# Fitting a minibinder to a bacterial antibiotic biosynthesis monooxygenase

The chemical problem at this site is that aromatic rings, leucines and prolines lie among lysines, arginines and glutamates. A binder has to cover the nonpolar surface without leaving charged groups buried and unpaired. The target is a bacterial antibiotic biosynthesis monooxygenase, and the binder is an 84-residue helical minibinder. All structures here are computed, and every gain or loss in binding is a prediction that no measurement has confirmed.

Target sequence: MERPVILERAIFAIKPGQAKDFEAAFAKAGPLIRAAKGCVQADMRPGIENPDSYILLVLWESVDDHMKGFRESPAFTEWRALLGPHFASPPAMEHYAEPL

Starting binder: MDREKARELYRTYREGGGEFFAEQLESLGGPAMKEAMRRVERARSEEEMVRILEEFAREHPEAMEKVLRINREGEERAARRLAQ

Backbone model:
């Protein structure tokens, strides 16, 4: 039986005027995280109140699949190189357990 | 040579959101990298950060080379993807 997944939540503040460029970059970068071992689903959403703020929600089979698998791989470096130029500040990231 | 490697890693750290990417570096570079990143986080200038990383490169050349190799491969892959 597949275990309930954990949630990664990451908040991205994007440089003013670069939101559309960031979205185009994510169109290229999104497949990298979606193909990662243990990634069940990954969705990036623009903020409504602040359109230069984005939330990334990723369902992982385990924290290790995210932190040791994906983030230690060249795929993560590629992901970072595509998206990182658009960050206004360090992304805020946390993990959350399965739903109650 | 060690200074050049240190500047390369510093640029990656700065451009990649700092603490967001430090965890990747720590995992790849082991306890010595974890200590170096802790010192970088407390540093007061770019020059101090580069000096810390230069010391790391000198003392742990294999770990530094591993970290830089992974980073360079990922950057090459990104460049090819953008060319498509």
């Amino acid at each position: 039986m597949e275990r309930p997944v954990i949630l990664e939540r990451a908040i991205f503040a994007i440089k003013p005027g670069q939101a559309k460029d960031f979205e185009a970059a994510f169109a290229k970068a999104g497949p990298l995280i979606r193909a990662a071992k243990g990634c069940v689903q990954a969705d990036m959403r623009p903020g409504i109140e602040n359109p230069d703020s984005y939330i990334l929600l990723v369902l992982w089979e385990s924290v290790d699949d995210h932190m040791k698998g994906f983030r230690e791989s060249p795929a993560f470096t590629e992901w970072r190189a595509l998206l990182g130029p658009h960050f206004a500040s360090p992304p805020a990231m946390e993990h959350y357990a399965e739903p109650l | 040579m060690d200074r050049e490697k240190a500047r390369e890693l510093y640029r990656t750290y700065r451009e990649g959101g700092g603490e967001f990417f430090a965890e990747q570096l720590e995992s790849l570079g082991g306890p010595a990298m974890k200590e170096a990143m802790r010192r970088v986080e407390r540093a007061r200038s770019e020059e101090e950060m580069v000096r810390i990383l230069e010391e790391f490169a000198r003392e742990h050349p294999e770990a530094m080379e591993k970290v830089l190799r992974i980073n360079r491969e990922g950057e090459e892959r990104a460049a090819r993807r953008l060319a498509q």

Two binder helices make the starting interface. On helix 2, Phe20 lies against the target's Arg71, Phe76, Trp79 and Pro91, while Gln24 and Ser27 supply hydrogen bonds. On helix 5, Arg77 and Arg81 form salt bridges with the target's Glu78, and the binder's Leu82 meets the target's Lys28 and Leu82. Each variant is made from the best design so far and compared with it.

## Helix 2 and its surroundings

The first variant puts valine in place of Glu15 and leucine in place of Glu73, and is predicted to bind much worse. Originally, the binder's Glu15 grazes the target's Gly84, and its Glu73 rests against the target's Pro74. The variant cannot be placed reliably on the target, so neither edit can be singled out. The starting design stays.

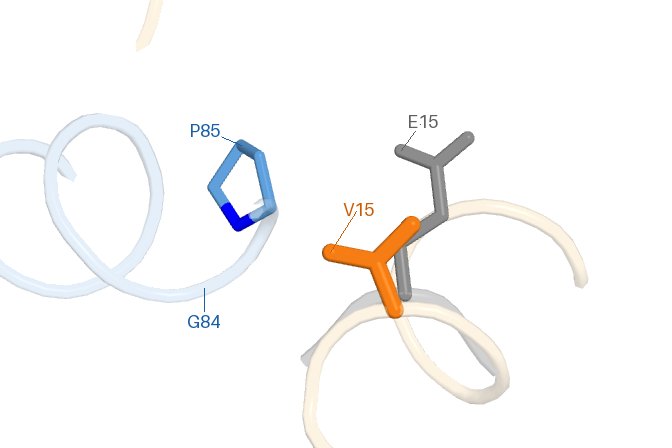
Valine in place of Glu15, overlaid on the earlier design's pose near the target's Gly84 and Pro85, with the old side chain gray, the new one orange and target residues blue. Throughout, dashed lines are the polar contacts of just the one model drawn; the text goes by what most predictions agree on, which may be fewer bonds.

Tyrosine in place of Phe20, with tyrosine in place of Glu23, is computed to be favorable. Tyr20 keeps the backbone hydrogen bond to the target's Arg71 and still lies against Arg71, Phe76 and Pro91. It now also touches Phe87 and hydrogen-bonds to Trp79. Where Glu23 only brushed the target's Met67 and Arg71, Tyr23 covers both and hydrogen-bonds to Glu72. A ring with a polar tip plausibly suits such mixed surroundings, though the credit is shared. Both edits are carried forward.

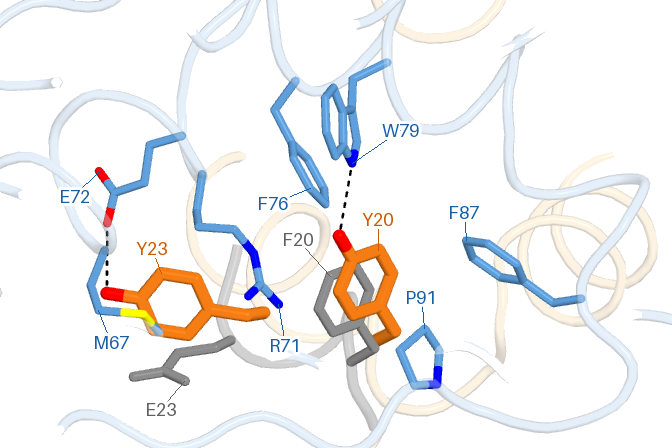
Tyrosines in place of Phe20 and Glu23, with the target's Met67, Arg71, Glu72, Phe76, Trp79, Phe87 and Pro91.

With isoleucine in place of Gln24 and methionine in place of Leu82, the binder is predicted to bind far worse. Gln24 lies against the target's Phe76 and hydrogen-bonds to Thr77 and the backbone of Ser73, which an isoleucine side chain cannot do. That is a possible cause, but the leucine-to-leucine contact on helix 5 is edited too, and no dependable binding geometry emerges.

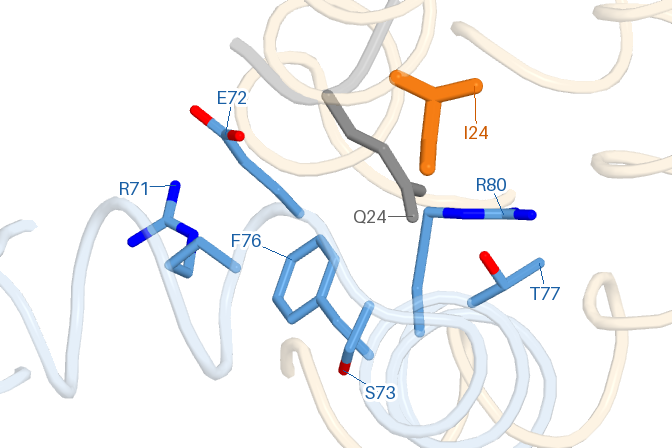
Isoleucine in place of Gln24, overlaid on the earlier design's pose beside the target's Ser73, Phe76 and Thr77.

Methionine in place of Lys5, together with alanine in place of Tyr20, is predicted to be harmful. Binder position 5, on helix 1, has no lasting contact with the target either way. Ala20 gives up the ring's contacts and the bond to the target's Trp79, and only skims Arg71. The missing ring is the likelier cause.

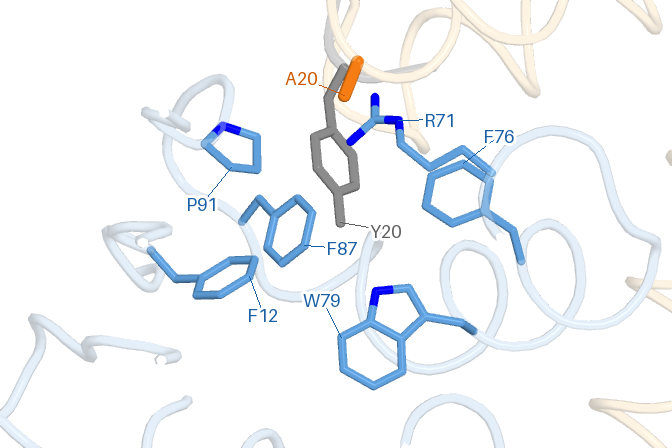
Alanine in place of Tyr20, with the target's Arg71, Phe76, Trp79, Phe87 and Pro91.

Next come tyrosine in place of Phe21 and histidine in place of Ser27, a pair computed to be strongly favorable. Tyr21 keeps the ring against the target's Arg80 and adds a hydrogen bond to it. His27, like the serine, touches and hydrogen-bonds to the target's Glu72. Elsewhere, the binder's Arg77 gains a hydrogen bond to the backbone of the target's Pro74. These contacts do not show which edit matters more. This becomes the best design so far.

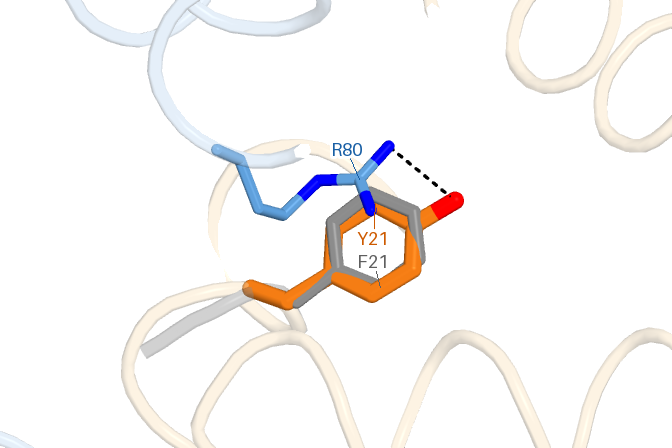
Tyrosine in place of Phe21, beside the target's Arg80.

Arginine in place of Gln24, on its own, is predicted to be very harmful. The model no longer settles on a bound arrangement. Glutamine's neutral amide can both donate and accept hydrogen bonds, and it may be just the right length for the target's Ser73 and Thr77. Arginine is longer, charged and only a donor.

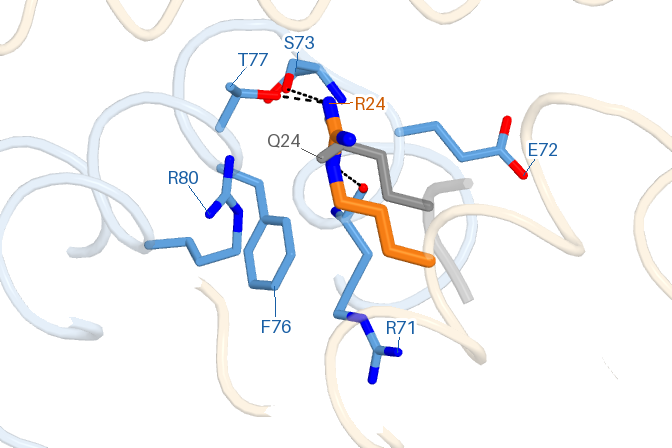
Arginine in place of Gln24, with the target's Arg71, Ser73, Phe76, Thr77 and Arg80.

## Helix 5 and the middle of helix 2

A variant with methionine in place of Glu75 and alanine in place of Leu82, both on helix 5, is predicted to bind much worse. Met75 makes fuller contact with the target's Ala81 than the glutamate did. Ala82 forms a backbone hydrogen bond to the target's Lys28 but no longer reaches the target's Leu82. Losing that nonpolar contact may outweigh the gains, although the edits are not separated.

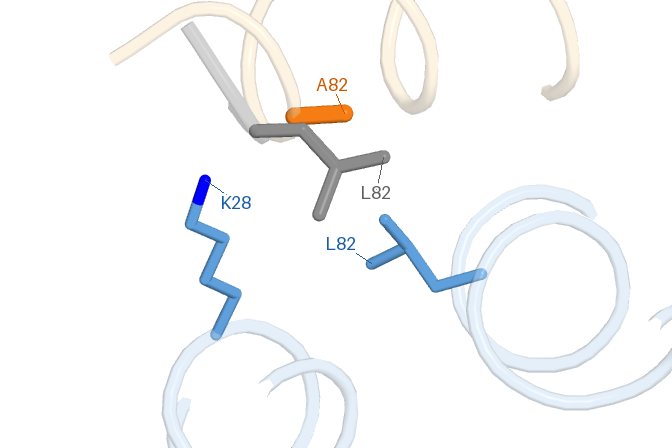
Alanine in place of the binder's Leu82, with the target's Lys28 and Leu82.

Glutamate in place of Gln24, combined with aspartate in place of Gly74, is computed to be strongly unfavorable. There is no trustworthy complex to inspect. Glutamate keeps glutamine's shape but cannot donate a hydrogen bond, and the binder's Gly74 sits close to the target's Thr77, Glu78 and Ala81, where aspartate could meet a like charge. Either might be responsible.

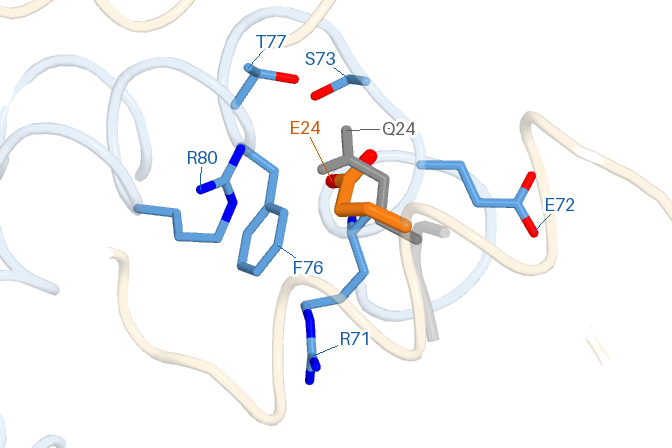
Glutamate in place of Gln24, overlaid on the earlier design's pose near the target's Ser73, Phe76 and Thr77.

Putting phenylalanine in place of both Tyr20 and Tyr21 is predicted to be harmful. The rings keep most of their contacts, but position 20 loses its hydrogen bond to the target's Trp79 and its contact with Phe12, and position 21 loses its bond to Arg80. At least one hydroxyl seems useful, so both tyrosines stay.

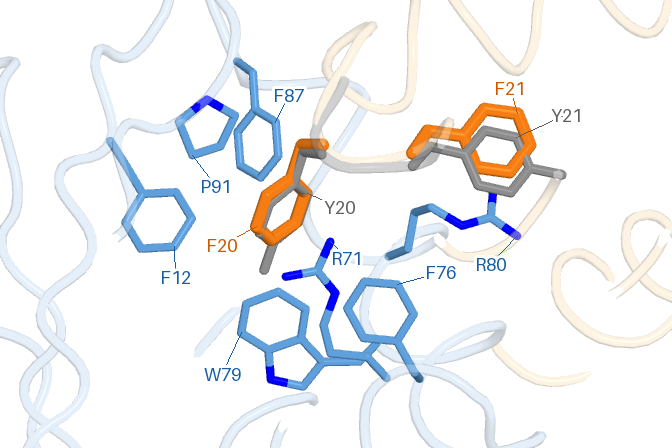
Phenylalanines in place of Tyr20 and Tyr21, with the target's Phe12, Phe76, Trp79, Arg80 and Phe87.

## The turn after helix 1 and the tip of helix 5

With glutamate in place of Gly17 and asparagine in place of Leu82, the design is predicted to bind far worse. The binder's Gly17 lies in a loop just within reach of the target's Phe87, Pro90 and Pro91. The edits put a charge there and a polar amide at the leucine contact, so both face nonpolar surface. The variant's position on the target is too uncertain to tell which matters.

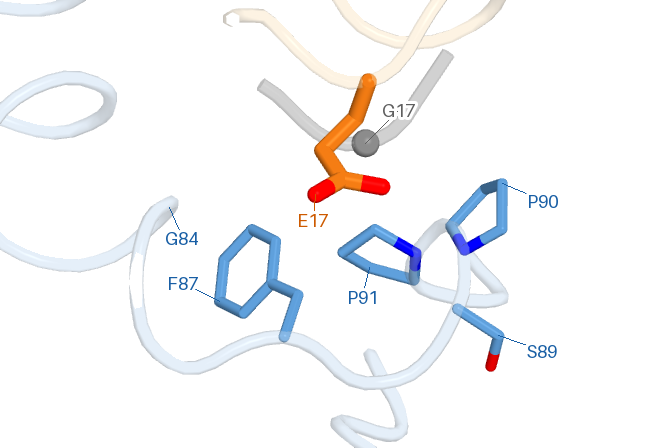
Glutamate in place of Gly17, with the target's Phe87, Pro90 and Pro91.

Aspartate in place of Gly17, alone, is computed to be highly unfavorable. Asp17 does touch the target's Phe87 and forms a salt bridge with Arg80. However, the binder's Tyr23 loses its hold on the target's Glu72, and the binder's Arg77 loses its bond to the target's Pro74. Perhaps the turn needs glycine's backbone freedom, or a side chain here shifts the whole binder.

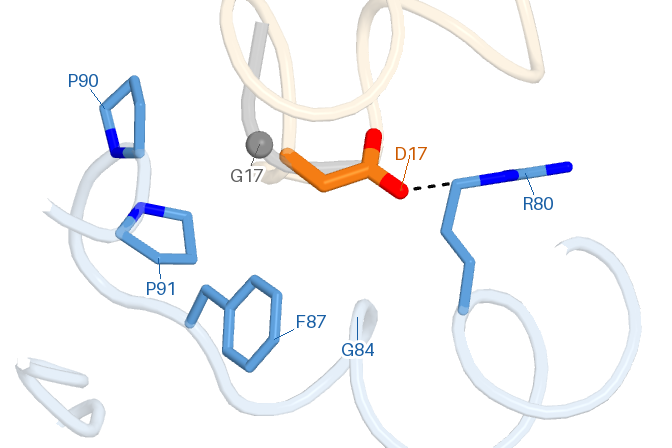
Aspartate in place of Gly17, with the target's Arg80, Phe87, Pro90 and Pro91.

Phenylalanine in place of Tyr21, paired with tyrosine in place of Arg81, is predicted to be very harmful. The binder's Arg81 lays its long side chain along the target's Lys28 and Leu32 and pairs its charge with Glu78. Tyrosine cannot supply that salt bridge, and Phe21 lacks the hydroxyl that bonds to the target's Arg80. The model finds no convincing fit for this variant.

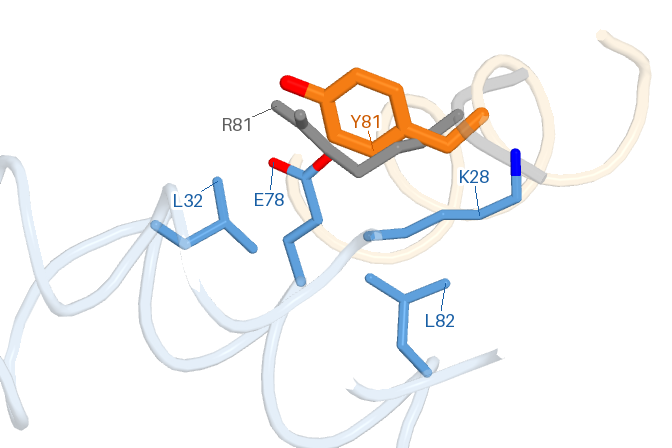
Tyrosine in place of Arg81, with the target's Lys28, Leu32, Glu78 and Leu82.

Glutamine in place of Gly16, at the end of helix 1, is predicted to bind worse. Where glycine only grazed the target's Arg80 and Phe87, Gln16 lies against Arg80 and hydrogen-bonds to it, and the binder's Gln24 bonds to it as well. Meanwhile the binder's Arg77 loses its bond to the target's Pro74. The added contacts do not explain the loss, though glycine may simply end this helix more comfortably.

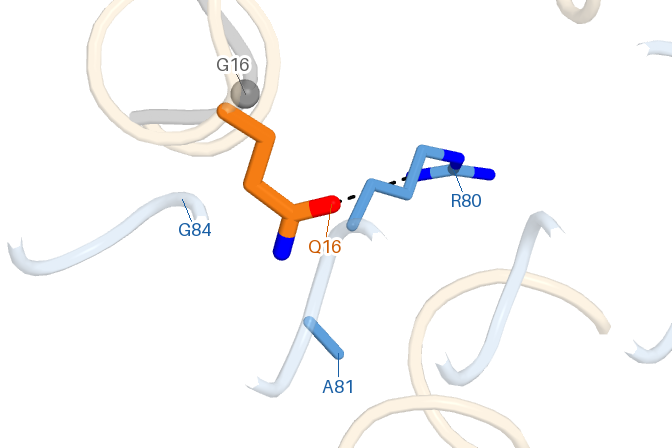
Glutamine in place of Gly16, with the target's Arg80, Ala81 and Gly84.

The combination of arginine in place of Glu15 and leucine in place of Arg81 is computed to be strongly unfavorable. Arg15 stays at the fringe, now near the target's positively charged Arg80. Leu81 has a backbone hydrogen bond to the target's Lys28, but the side-chain contacts with Lys28 and Leu32 and the salt bridge to Glu78 disappear. That loss is the more apparent explanation.

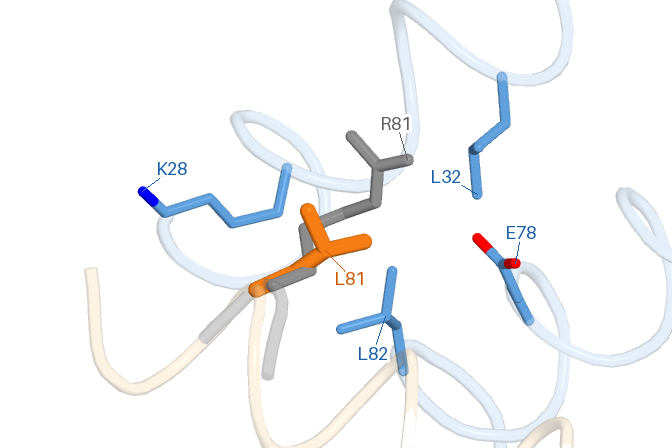
Leucine in place of Arg81, with the target's Lys28, Leu32, Glu78 and Leu82.

Tyrosine in place of Gly17, with tryptophan in place of Leu82, is predicted to bind much worse. Tyr17 spreads along the target's loop from Phe87 to Pro90 and hydrogen-bonds to its backbone. Trp82 reaches the target's Ala24, Ala25 and Lys28 as well as its Leu82. The binder's Arg77 again loses its bond to the target's Pro74. The extra contact may come at the price of strain or a poorer overall fit.

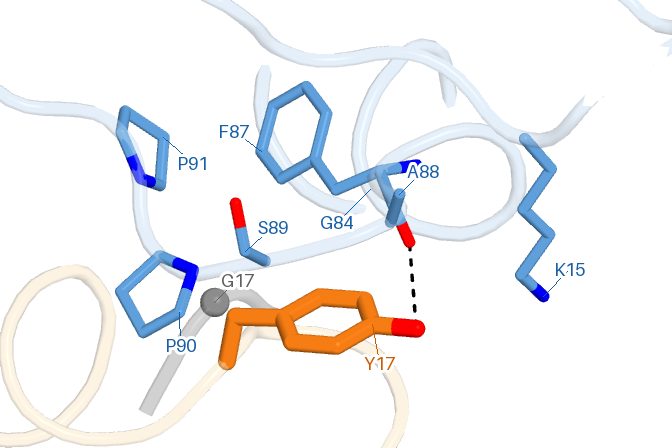
Tyrosine in place of Gly17, with the target's Phe87, Ala88, Ser89 and Pro90.

## Around the target's Phe76, Thr77 and Arg80

Phenylalanine in place of Tyr21, by itself, is predicted to be harmless, with binding about unchanged. The ring stays against the target's Arg80 and only the hydrogen bond goes, so this hydroxyl appears dispensable. By inference, His27 accounts for most of the earlier gain it shared with Tyr21. Likewise, the losses in variants containing Phe21 point to their other edits, Phe20 and Tyr81. With nothing gained, Tyr21 is retained.

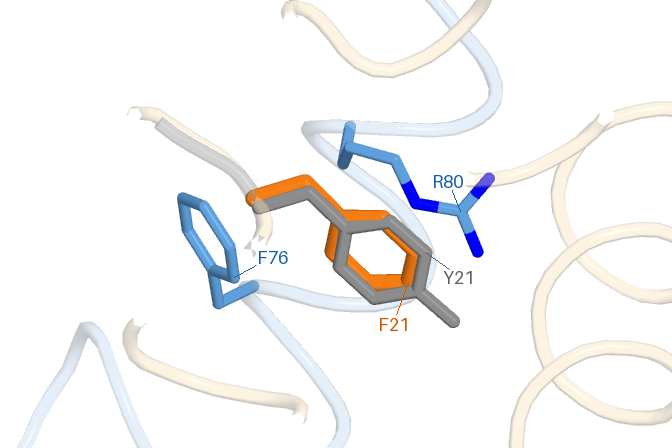
Phenylalanine in place of Tyr21, with the target's Phe76 and Arg80.

Glutamate in place of Ile70, on helix 5, is predicted to be helpful. In the best design so far, the isoleucine makes only glancing contact with the target's Thr77. Glu70 lies against that threonine and hydrogen-bonds to it. A carboxylate probably suits the hydroxyl better than an underused hydrocarbon side chain does. This edit is carried forward.

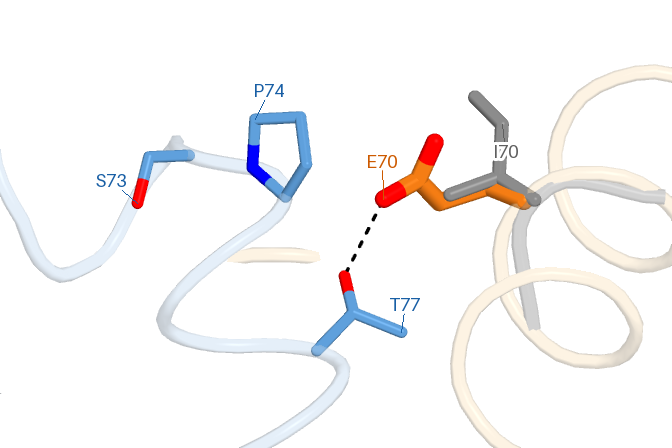
Glutamate in place of Ile70, with the target's Ser73, Pro74 and Thr77.

Placing phenylalanine in place of both Tyr21 and Leu82 is computed to be highly unfavorable. Phe21 loses only its bond to the target's Arg80, and Phe82 still touches the target's Leu82. Since Phe21 alone was neutral, suspicion falls on Phe82. The contacts do not reveal why, but leucine's size and shape may fit better.

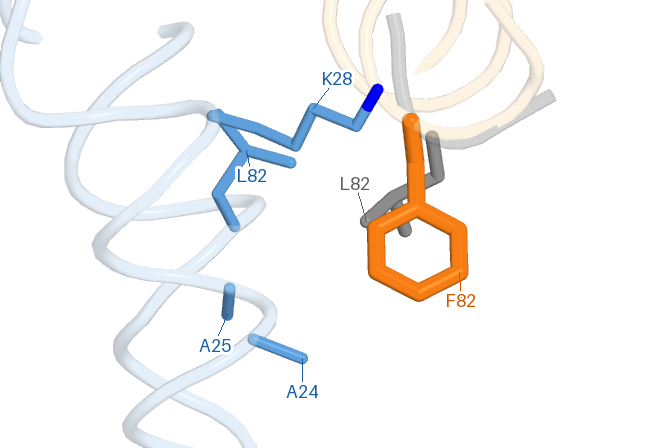
Phenylalanine in place of the binder's Leu82, with the target's Ala24, Ala25, Lys28 and Leu82.

A binder with tryptophan in place of Tyr20 and methionine in place of Gly74 is predicted to bind far worse. Trp20 keeps the ring contacts but loses the hydrogen bond to the target's Trp79. Met74 presses against the target's Pro74, Thr77 and Glu78, while the binder's Glu70 and Arg77 lose their bonds to that stretch. The binder's Arg11 also comes close to the like charge of the target's Arg80. The added bulk may unseat the helices, though neither edit is isolated.

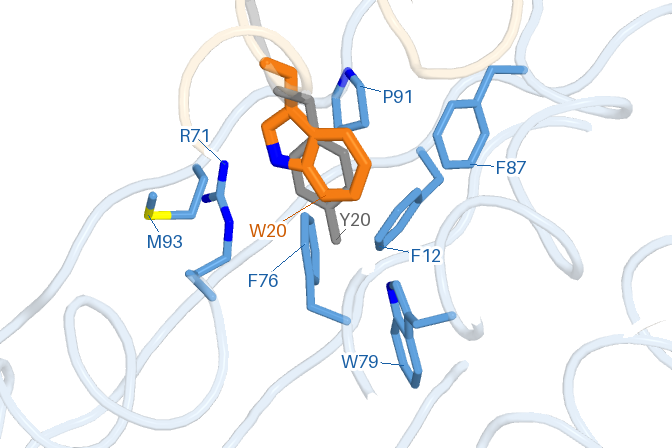
Tryptophan in place of Tyr20, with the target's Arg71, Phe76, Trp79, Phe87 and Pro91.

## The resulting complex

The best design overall carries Tyr20, Tyr21, Tyr23, His27 and Glu70. It is predicted to bind far better than the start, and its interface is modelled with confidence.

Final binder: MDREKARELYRTYREGGGEYYAYQLEHLGGPAMKEAMRRVERARSEEEMVRILEEFAREHPEAMEKVLRENREGEERAARRLAQ

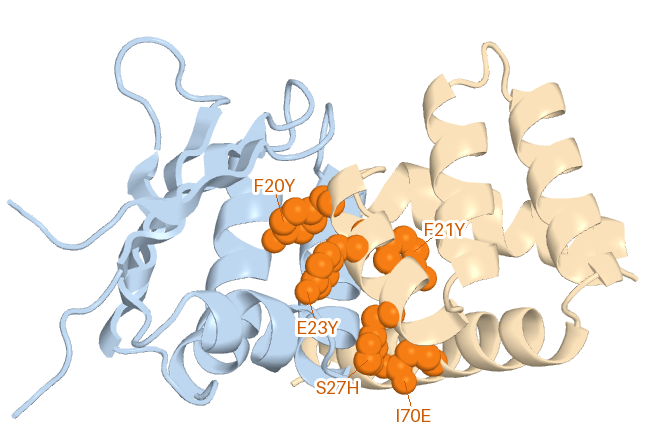
The whole final complex, with the target pale blue, the binder pale orange and side chains that differ from the start as orange spheres.

## What this target wants from a binder

On helix 2, the predictions favor tyrosine at position 20, with its ring among the target's Arg71, Phe76, Phe87 and Pro91 and its hydroxyl at Trp79. Position 21 can be tyrosine or phenylalanine against the target's Arg80. Tyr23 and His27 both engage the target's Glu72, although Tyr23 was never tested alone. Position 24 favors glutamine's neutral amide for the target's Ser73 and Thr77.

On helix 5, they favor glutamate at position 70 for the target's Thr77, arginine at 81 for its Glu78, and leucine at 82 for its Leu82. The evidence for the last two comes from paired edits. The binder's Asn71 and Arg77 also bond to the target, but were never varied.

The predictions argue against replacing the binder's Gly16 or Gly17 and, less certainly, Gly74. Side chains there can add contacts while established bonds elsewhere are lost. What they favor is a ring or polar group matched to a nearby partner, with the rest of the interface left seated.